The starting design is an antibody Fv modelled against spore coat protein Z from Psychrobacillus insolitus, with both of its chains touching the target.

Target sequence: MNAMKNSICEALHELKIFQDILTDYPNKYFGNLLSKIIDINTIPFSLITMSGGHMSQFDMEEDFETSYFRIESVDRTKGHVVISLLRPLDLEGNITNSRGHLFRLEKTDKIKTIDVSLISAVQPLTIELLKRNIIIEPKW

Starting design: VH: QVQLKESGPGLVAPSQSLSITCTVSGFSLSNVTMNWIRQPPGKGLEWLGMISRKGTTAYNSALKSRLSITKDNSKSQVFLKMNSLQTDDTARYYCARADEELGNDDFISYWGQGTLVTVSA VL: DIQMTQTTSSLSASLGDRVTISCRASHDVDIYVNWYQQKPDGTLKLLIYYLKLLASGVPSRFSGSGSGTDYSLTISNLEQEDVATYFCQQRRRSSWTFGGGTKLEIK

Folding the sequences together gives this model.
């Protein structure tokens, strides 16, 4: 209830902090060295709804569904999280909603706002999903 | 104040086309998804289709071949066209606005008053 | 396509009663269920979105619940202004479907 909503808000806030460290951690002696070494600015995650399923979001413009997100911001006062959608791809570069076929996650500019009261759990995923390259032969 | 007002022909003969205009105020059409829903007399609600912030459309699959939804952001107008009308297309036609927050296209936050269209010889 | 079924088309209750309106989905729709109210004059408004969230200005005597395929709208402490027809609606997938509606009357 209120205690769970606060706990979920805090978990999402901490996730945002960890992600910001990857992006560009201000540092007295090393500047942006961490971001150069990692070359990834996203901690992918999924959400479990209060009904127990994986939260999914649909993008009408590009006609895809995903259960994988990047955190953009948390409004702890309103109890809202702003996420962007990650495009889930298999080894061949096709959309997949099967976790067993998931090979790579791809960033998008698609934004959603979610009421935290709909969330029962936050599941961070490996950043390796953002690092994998799909080898696509050029078309001429 | 958010307002939506449908304007349609009232009476239409079978086999003709229906054109309804929804005029909106109090918000920008470039910020929201707009929907069309109809209700036959004494019956329930049927979703017809939608047009996104960027103009992408989706339609009820049973009616898709007869429907066209367009909009003009500068005139604050959304248009519904439906071809090949029959008497069972008699209904009150509503335009409806999804929520203005980004990504909240999954529900209708405002309904127009609806306009009755009767299809009769 | 996901079908939404409200098997009770009409329901009578007394002022002050607790009333539950049921809606069954043909498939699991998780949290993607909304509820709308249509007053006798035909005016429509949103009551509940994403299963349980109250729309702006909706009294707290309205609540939504459910999971999987079974969903309900509950009105506690029924009032005269609650005389209306209530529709459930799903948005799990790209097409929207509505229940057939449940007309609520005061006896």
């Amino acid at each position: 209830m209120n205690a769970m909503k606060n706990s979920i808000c805090e978990a999402l806030h901490e996730l945002k902090i960890f992600q910001d460290i990857l992006t560009d951690y201000p540092n007295k002696y090393f500047g942006n060295l961490l971001s150069k070494i990692i070359d990834i600015n996203t901690i992918p995650f999924s959400l479990i709804t209060m009904s127990g399923g994986h939260m999914s979001q649909f993008d009408m413009e590009e006609d895809f569904e995903t259960s994988y997100f990047r955190i953009e911001s948390v409004d702890r006062t309103k109890g809202h999280v702003v996420i962007s959608l990650l495009r889930p791809l298999d080894l061949e570069g096709n959309i997949t909603n099967s976790r067993g076929h998931l090979f790579r996650l791809e960033k998008t500019d698609k934004i959603k706002t979610i009421d935290v009261s709909l969330i029962s759990a936050v599941q961070p995923l490996t950043i390796e999903l953002l690092k994998r390259n799909i080898i696509i032969e050029p078309k001429w | 104040q958010v307002q939506l007002k449908e304007s349609g022909p009232g009476l239409v003969a079978p086999s003709q086309s229906l054109s309804i205009t929804c005029t909106v105020s109090g918000f920008s059409l470039s910020n929201v998804t707009m929907n069309w829903i109809r209700q036959p007399p004494g019956k329930g609600l049927e979703w017809l289709g939608m047009i996104s912030r960027k103009g992408t459309t989706a339609y009820n699959s049973a009616l898709k071949s007869r429907l066209s939804i367009t909009k003009d952001n500068s005139k604050s107008q959304v248009f519904l066209k439906m071809n090949s009308l029959q008497t069972d297309d008699t209904a009150r036609y509503y335009c409806a606005r999804a929520d203005e927050e980004l990504g909240n296209d999954d529900f209708i936050s405002y309904w127009g008053q609806g306009t009755l269209v009767t299809v009769s010889a | 396509d996901i079908q939404m079924t409200q098997t009770t088309s009409s329901l009578s209750a007394s002022l002050g009663d607790r009333v539950t309106i049921s809606c069954r989905a043909s498939h699991d729709v998780d949290i993607y269920v909304n509820w709308y109210q249509q007053k006798p004059d035909g005016t429509l408004k949103l009551l509940i979105y994403y299963l349980k969230l109250l729309a702006s200005g909706v009294p707290s005597r309205f609540s939504g619940s459910g999971s999987g395929t079974d969903y309900s709208l509950t009105i506690s402490n029924l009032e005269q202004e609650d005389v209306a027809t209530y529709f459930c609606q799903q948005r799990r997938r790209s097409s929207w479907t509505f229940g057939g509606g449940t007309k609520l009357e005061i006896k």

Numbering runs sequentially along each chain. In CDR-H2, heavy M50 rests on target M60, while heavy S52, K54 and T56 gather around target E61. Light D30 and Y32 hydrogen-bond to the stretch from target T49 to S56, and light I31, Y50 and L53 surround the helical target residue L118. All structures and binding effects here are computed estimates, not measurements.

Is complex formation favoured by heavy S52E/N104M with light D30S? Heavy S52 hydrogen-bonds to target E61, heavy N104 grazes target T113, and light D30 bonds to target T49 and the G53 backbone. Predicted binding is about the same, so the start remains the running best. Heavy E52 faces a like charge and light S30 loses those bonds, but heavy M104 packs on target T113 and other CDR-H3 bonds appear. Gains may offset losses.

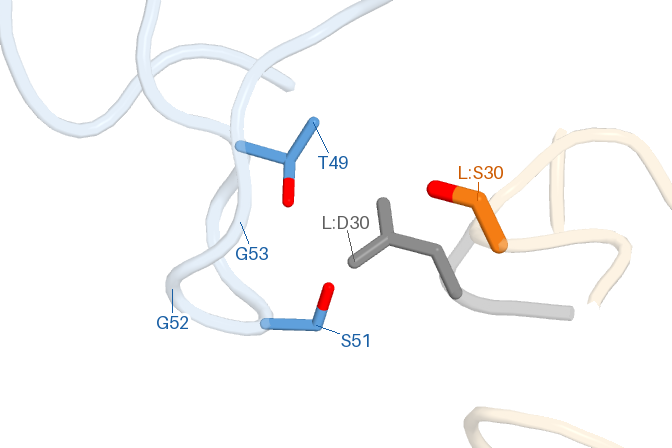
Light D30S beside target T49 and S51 to G53, with the old side chain gray, the new one orange and the target blue. Throughout, dashed lines are the polar contacts of just the one model drawn; only those that persist from model to model count as bonds in the text.

Which way does binding move with light Y32R/L51F/K52W? In CDR-L1, Y32 bonds to the target S56 backbone; in CDR-L2, L51 brushes target S51, and K52 target M50 and S117. Downward, the prediction says. Light R32 adds a bond to target Q57 and light W52 packs on target M50, but light D30 trades its usual bonds for target S56, a possible cost.

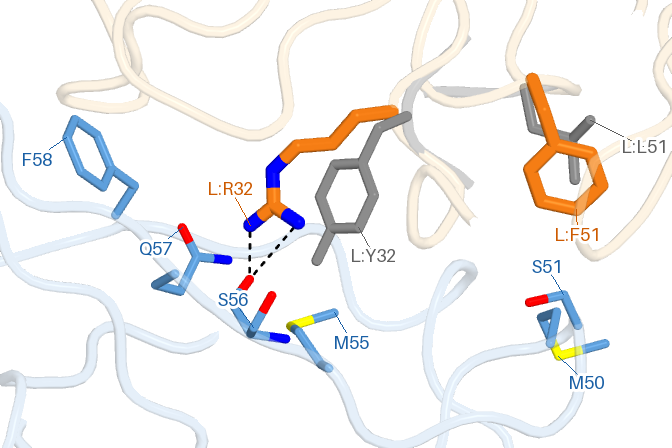
Light Y32R/L51F near target M50, S51 and M55 to F58.

Does heavy K54Y/L102P with light D30L leave binding intact? Heavy K54 lies against target E61, heavy L102 skims target K112 and T113, and light D30 bonds to target T49 and G53. No, predicted binding is severely impaired. Heavy P102 gains backbone bonds to target T113, but heavy Y54 hardly reaches target E61 and light L30 has no polar side chain to offer. Those losses plausibly dominate.

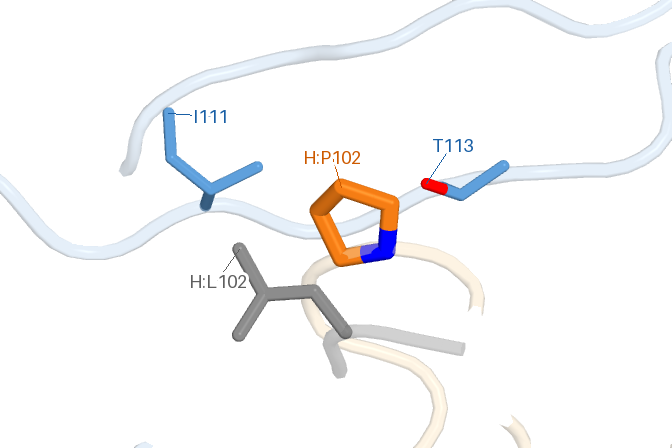
Heavy L102P with target I111 and T113.

Is there any binding penalty from heavy T56K/N104Q? T56 packs against target E61, and N104, in CDR-H3, grazes target T113. None: the model gives a bonus, and this mutant becomes the running best. Heavy K56 still rests on target E61, which now also bonds to the backbone of heavy R53 and K54, while heavy Q104 has no steady partner. Positive charge may suit this acidic loop, though neither substitution is tested alone.

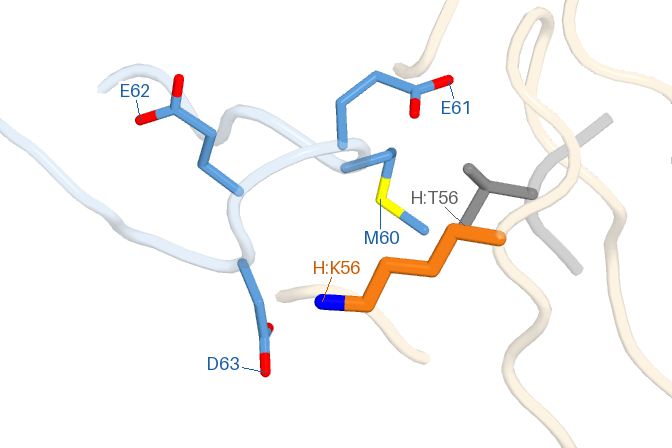
Heavy T56K alongside target M60 to D63.

Is binding preserved in heavy R53L/D106N? The R53 backbone bonds to target E61, and D106 just reaches target Q57. No, it is predicted to be reduced. Heavy N106 has no stable contact, and heavy L53 loses the backbone bond, perhaps because an uncharged side chain holds the loop less well beside a glutamate.

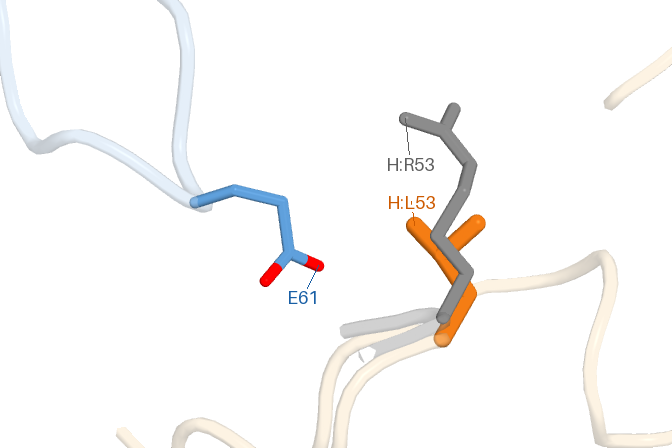
Heavy R53L next to target E61.

Is light L51I/R91Y predicted to bind more tightly than the running best? L51 brushes target S51, and R91, in CDR-L3, brushes target F58. No, less tightly in the model. Light I51 still only skims target S51, light Y91 finds no partner, and light R92 gains a salt bridge to target E65. These contacts don't explain the decline.

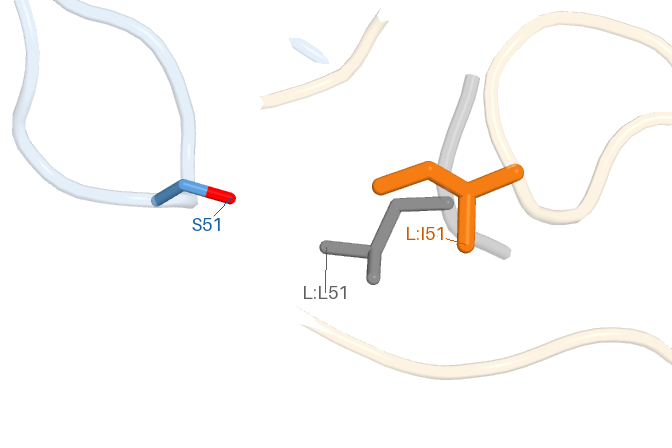
Light L51I beside target S51.

Does heavy N31K with light L51V/R93G favour the complex? Heavy N31, in CDR-H1, has no steady contact, light L51 grazes target S51, and light R93 forms a salt bridge with target E65. It is predicted to, and all three substitutions join the running best. The salt bridge goes and heavy K31 stays free, but light V51, I31 and K52 now pack on target M50. The compact valine may let these loops settle closer.

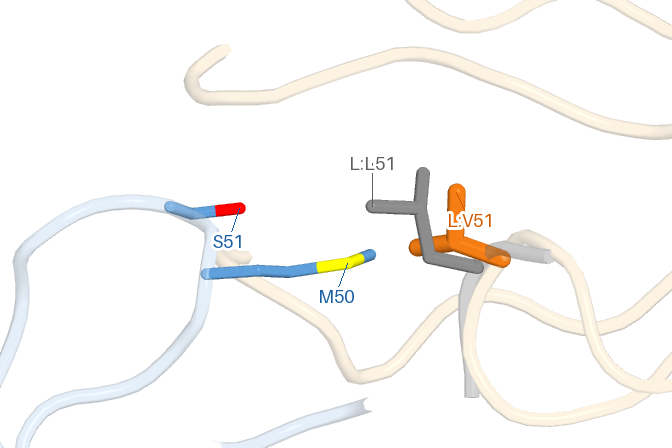
Light L51V with target M50 and S51.

In which direction does light V51A/G93R take binding? V51 sits on target M50, and G93 has no lasting contact. Sharply downward, by prediction. Light R93 recovers its salt bridge to target E65, but light A51 loses touch and the pose shifts, breaking the heavy backbone bonds to target E61. Alanine may be too small here, and the restored bridge does not rescue it.

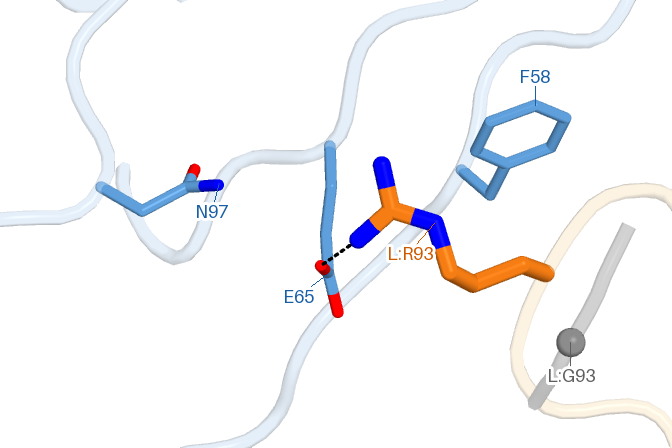
Light G93R near target F58, E65 and N97, with the old binder laid onto the new pose.

Does binding survive light D30K/Y50D? D30 bonds to target T49 and G53, and Y50 packs on target L118. No, predicted binding suffers badly, and the model cannot place the binder with confidence. There are no reliable new contacts to read, but reversing one charge and putting another against a leucine could both be costly.

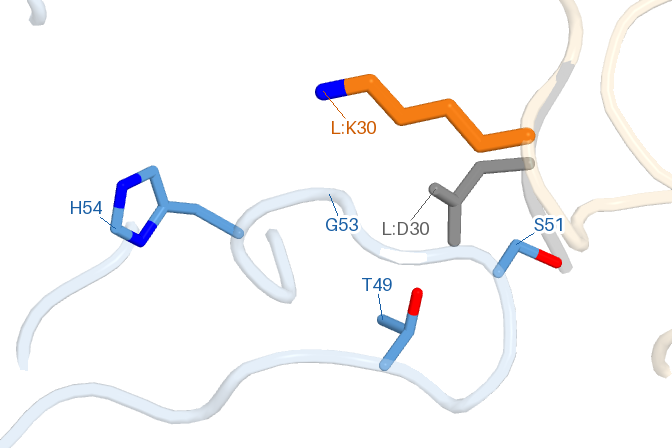
Light D30K near target T49, S51, G53 and H54, with the mutant laid onto the earlier design's pose.

Does heavy L102I with light L53Y carry a penalty? Heavy L102 packs on target T113 and pairs with its backbone, while light L53 lies against target D115 and L118. Yes, the model shows one. Light Y53 bonds to target S117, heavy I102 moves to target H80 and D115, and the shifted pose loses the backbone bonds to target E61. The new contacts apparently fail to repay that loss.

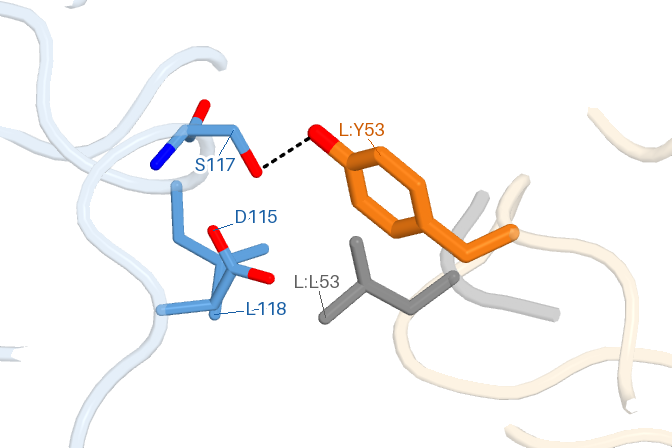
Light L53Y among target D115, S117 and L118.

Is binding maintained in heavy K54N with light I31L? Heavy K54 packs on target E61 and bonds to it through the backbone; light I31 touches target T49, M50 and L118. No, it is predicted to fall steeply. Heavy N54 scarcely meets target E61, and light L31 keeps target L118 but exchanges the others for M55 as the pose moves. Lysine's charge and isoleucine's shape may both matter.

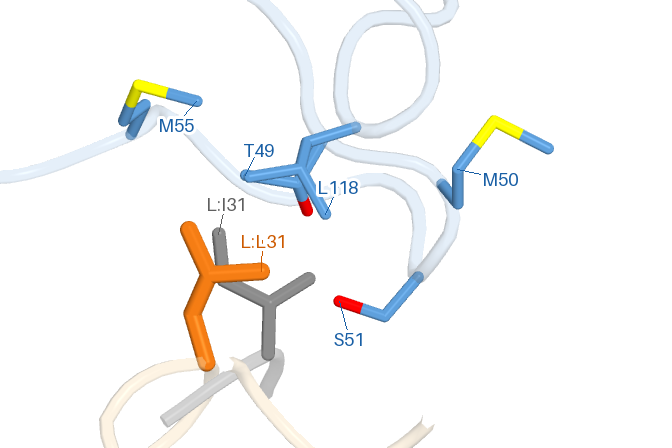
Light I31L amid target T49, M50, S51, M55 and L118.

Is heavy G103S with light Y32I/V51A predicted to bind more tightly than the running best? Heavy G103 makes a backbone bond to target K112, light Y32 bonds to the target S56 backbone, and light V51 packs on target M50. No, far less tightly, as computed. All three contacts fade, and in the altered pose light D30 leaves target T49. Isoleucine cannot replace a tyrosine hydroxyl, and serine may constrain CDR-H3, but the blame cannot be divided.

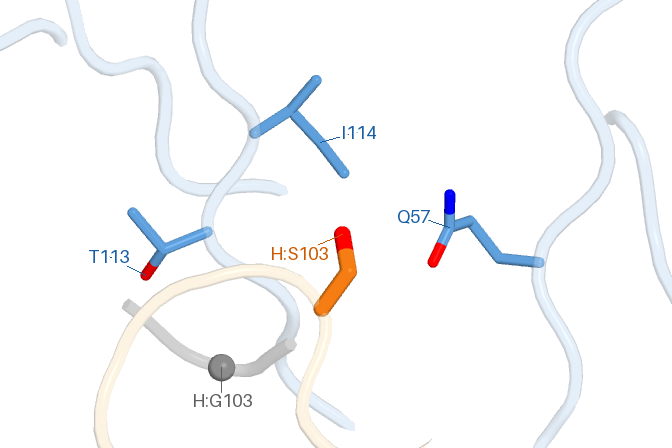
Heavy G103S near target Q57, T113 and I114, with the old binder laid onto the new pose.

Is the complex favoured by heavy L102N with light D30E? Heavy L102 holds target T113, and light D30 bonds to target T49 and G53. It is strongly disfavoured in the prediction. Heavy N102 keeps its contacts, whereas light E30 merely skims the target loop and light I31 loses target M50 and L118. Glutamate keeps the charge, so its extra length is the likelier problem.

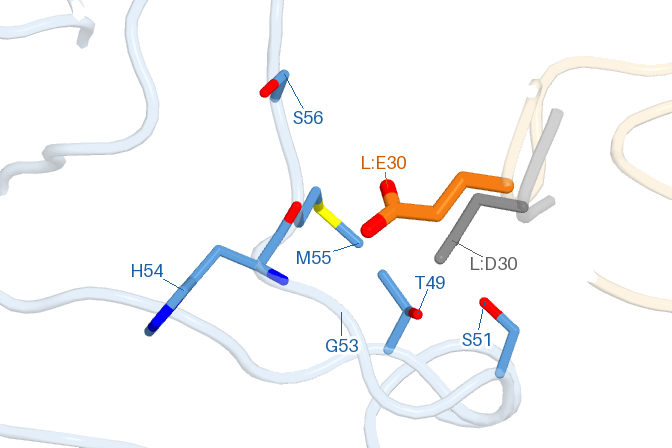
Light D30E against target T49, S51 and G53 to S56.

Which way does binding go with heavy R53K/S109P? R53 now meets target E61 with both a backbone bond and a salt bridge, while S109, in CDR-H3, has no steady contact. Upward, the model says, making this the running best. Heavy K53 keeps only the backbone bond, and light D30 gains packing on target S51 while the light chain's packing on target M50 disappears. The contacts don't explain the gain; heavy P109 touches nothing steadily but might stiffen its loop.

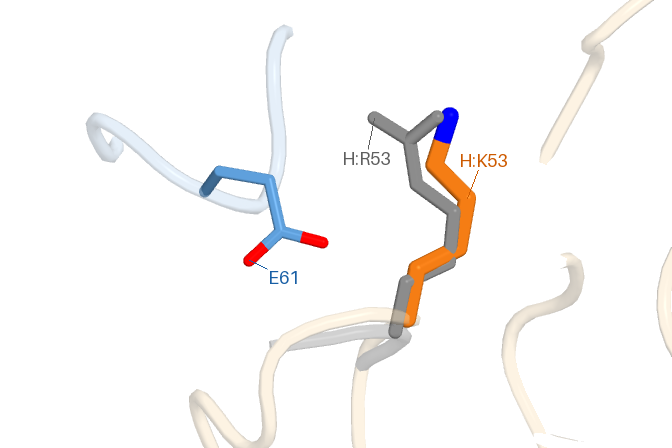
Heavy R53K beside target E61.

Does heavy S52E with light K52L leave binding intact? Heavy S52 packs on target M60 and bonds to target E61; light K52 rests on target S117 and bonds to its backbone. No, predicted binding is greatly weakened. Light L52 loses contact, heavy E52 faces the like charge of target E61, and the neighbouring backbone bonds break. Repulsion may contribute, although heavy S52E was tolerated earlier with different companions.

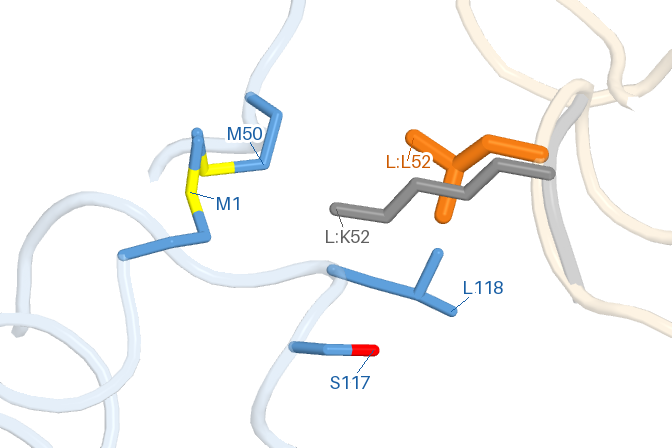
Light K52L near target M1, M50, S117 and L118.

The best design overall carries heavy N31K/R53K/T56K/N104Q/S109P and light L51V/R93G. It is predicted to bind far better than the start, with a confidently modelled interface.

Final design: VH: QVQLKESGPGLVAPSQSLSITCTVSGFSLSKVTMNWIRQPPGKGLEWLGMISKKGKTAYNSALKSRLSITKDNSKSQVFLKMNSLQTDDTARYYCARADEELGQDDFIPYWGQGTLVTVSA VL: DIQMTQTTSSLSASLGDRVTISCRASHDVDIYVNWYQQKPDGTLKLLIYYVKLLASGVPSRFSGSGSGTDYSLTISNLEQEDVATYFCQQRRGSSWTFGGGTKLEIK

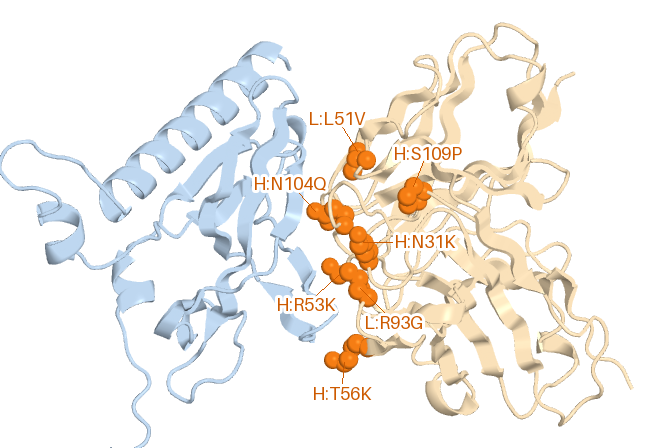
The whole final complex, with the target pale blue, the binder pale orange and side chains that differ from the start as orange spheres.

So what does this target want? At target M60 and E61, the predictions favour heavy M50 for packing, a small hydrogen-bonding serine at heavy 52, and positive side chains at heavy 53 and 54, whose backbones bond to the glutamate. Along the target K112 and T113 strand, they favour the backbone bonds of heavy L102 and G103, with heavy Q104 reaching target Q57 and T113.

On the light chain, they favour a short polar residue at 30, best supported as aspartate, and tyrosine at 32 for target S56. Light I31, Y50 and L53 supply hydrophobic cover for target L118, and light K52 bonds to target S117. Valine at light 51 belongs to the best design, though its contact with target M50 proves dispensable.

Since substitutions always came in groups, the warnings are inferences: avoid larger residues at light 30, alanine at light 51, and uncharged residues at heavy 53 or 54. The predictions favour keeping the hold on target E61 and T49 together over adding a salt bridge or hydrogen bond at the expense of either.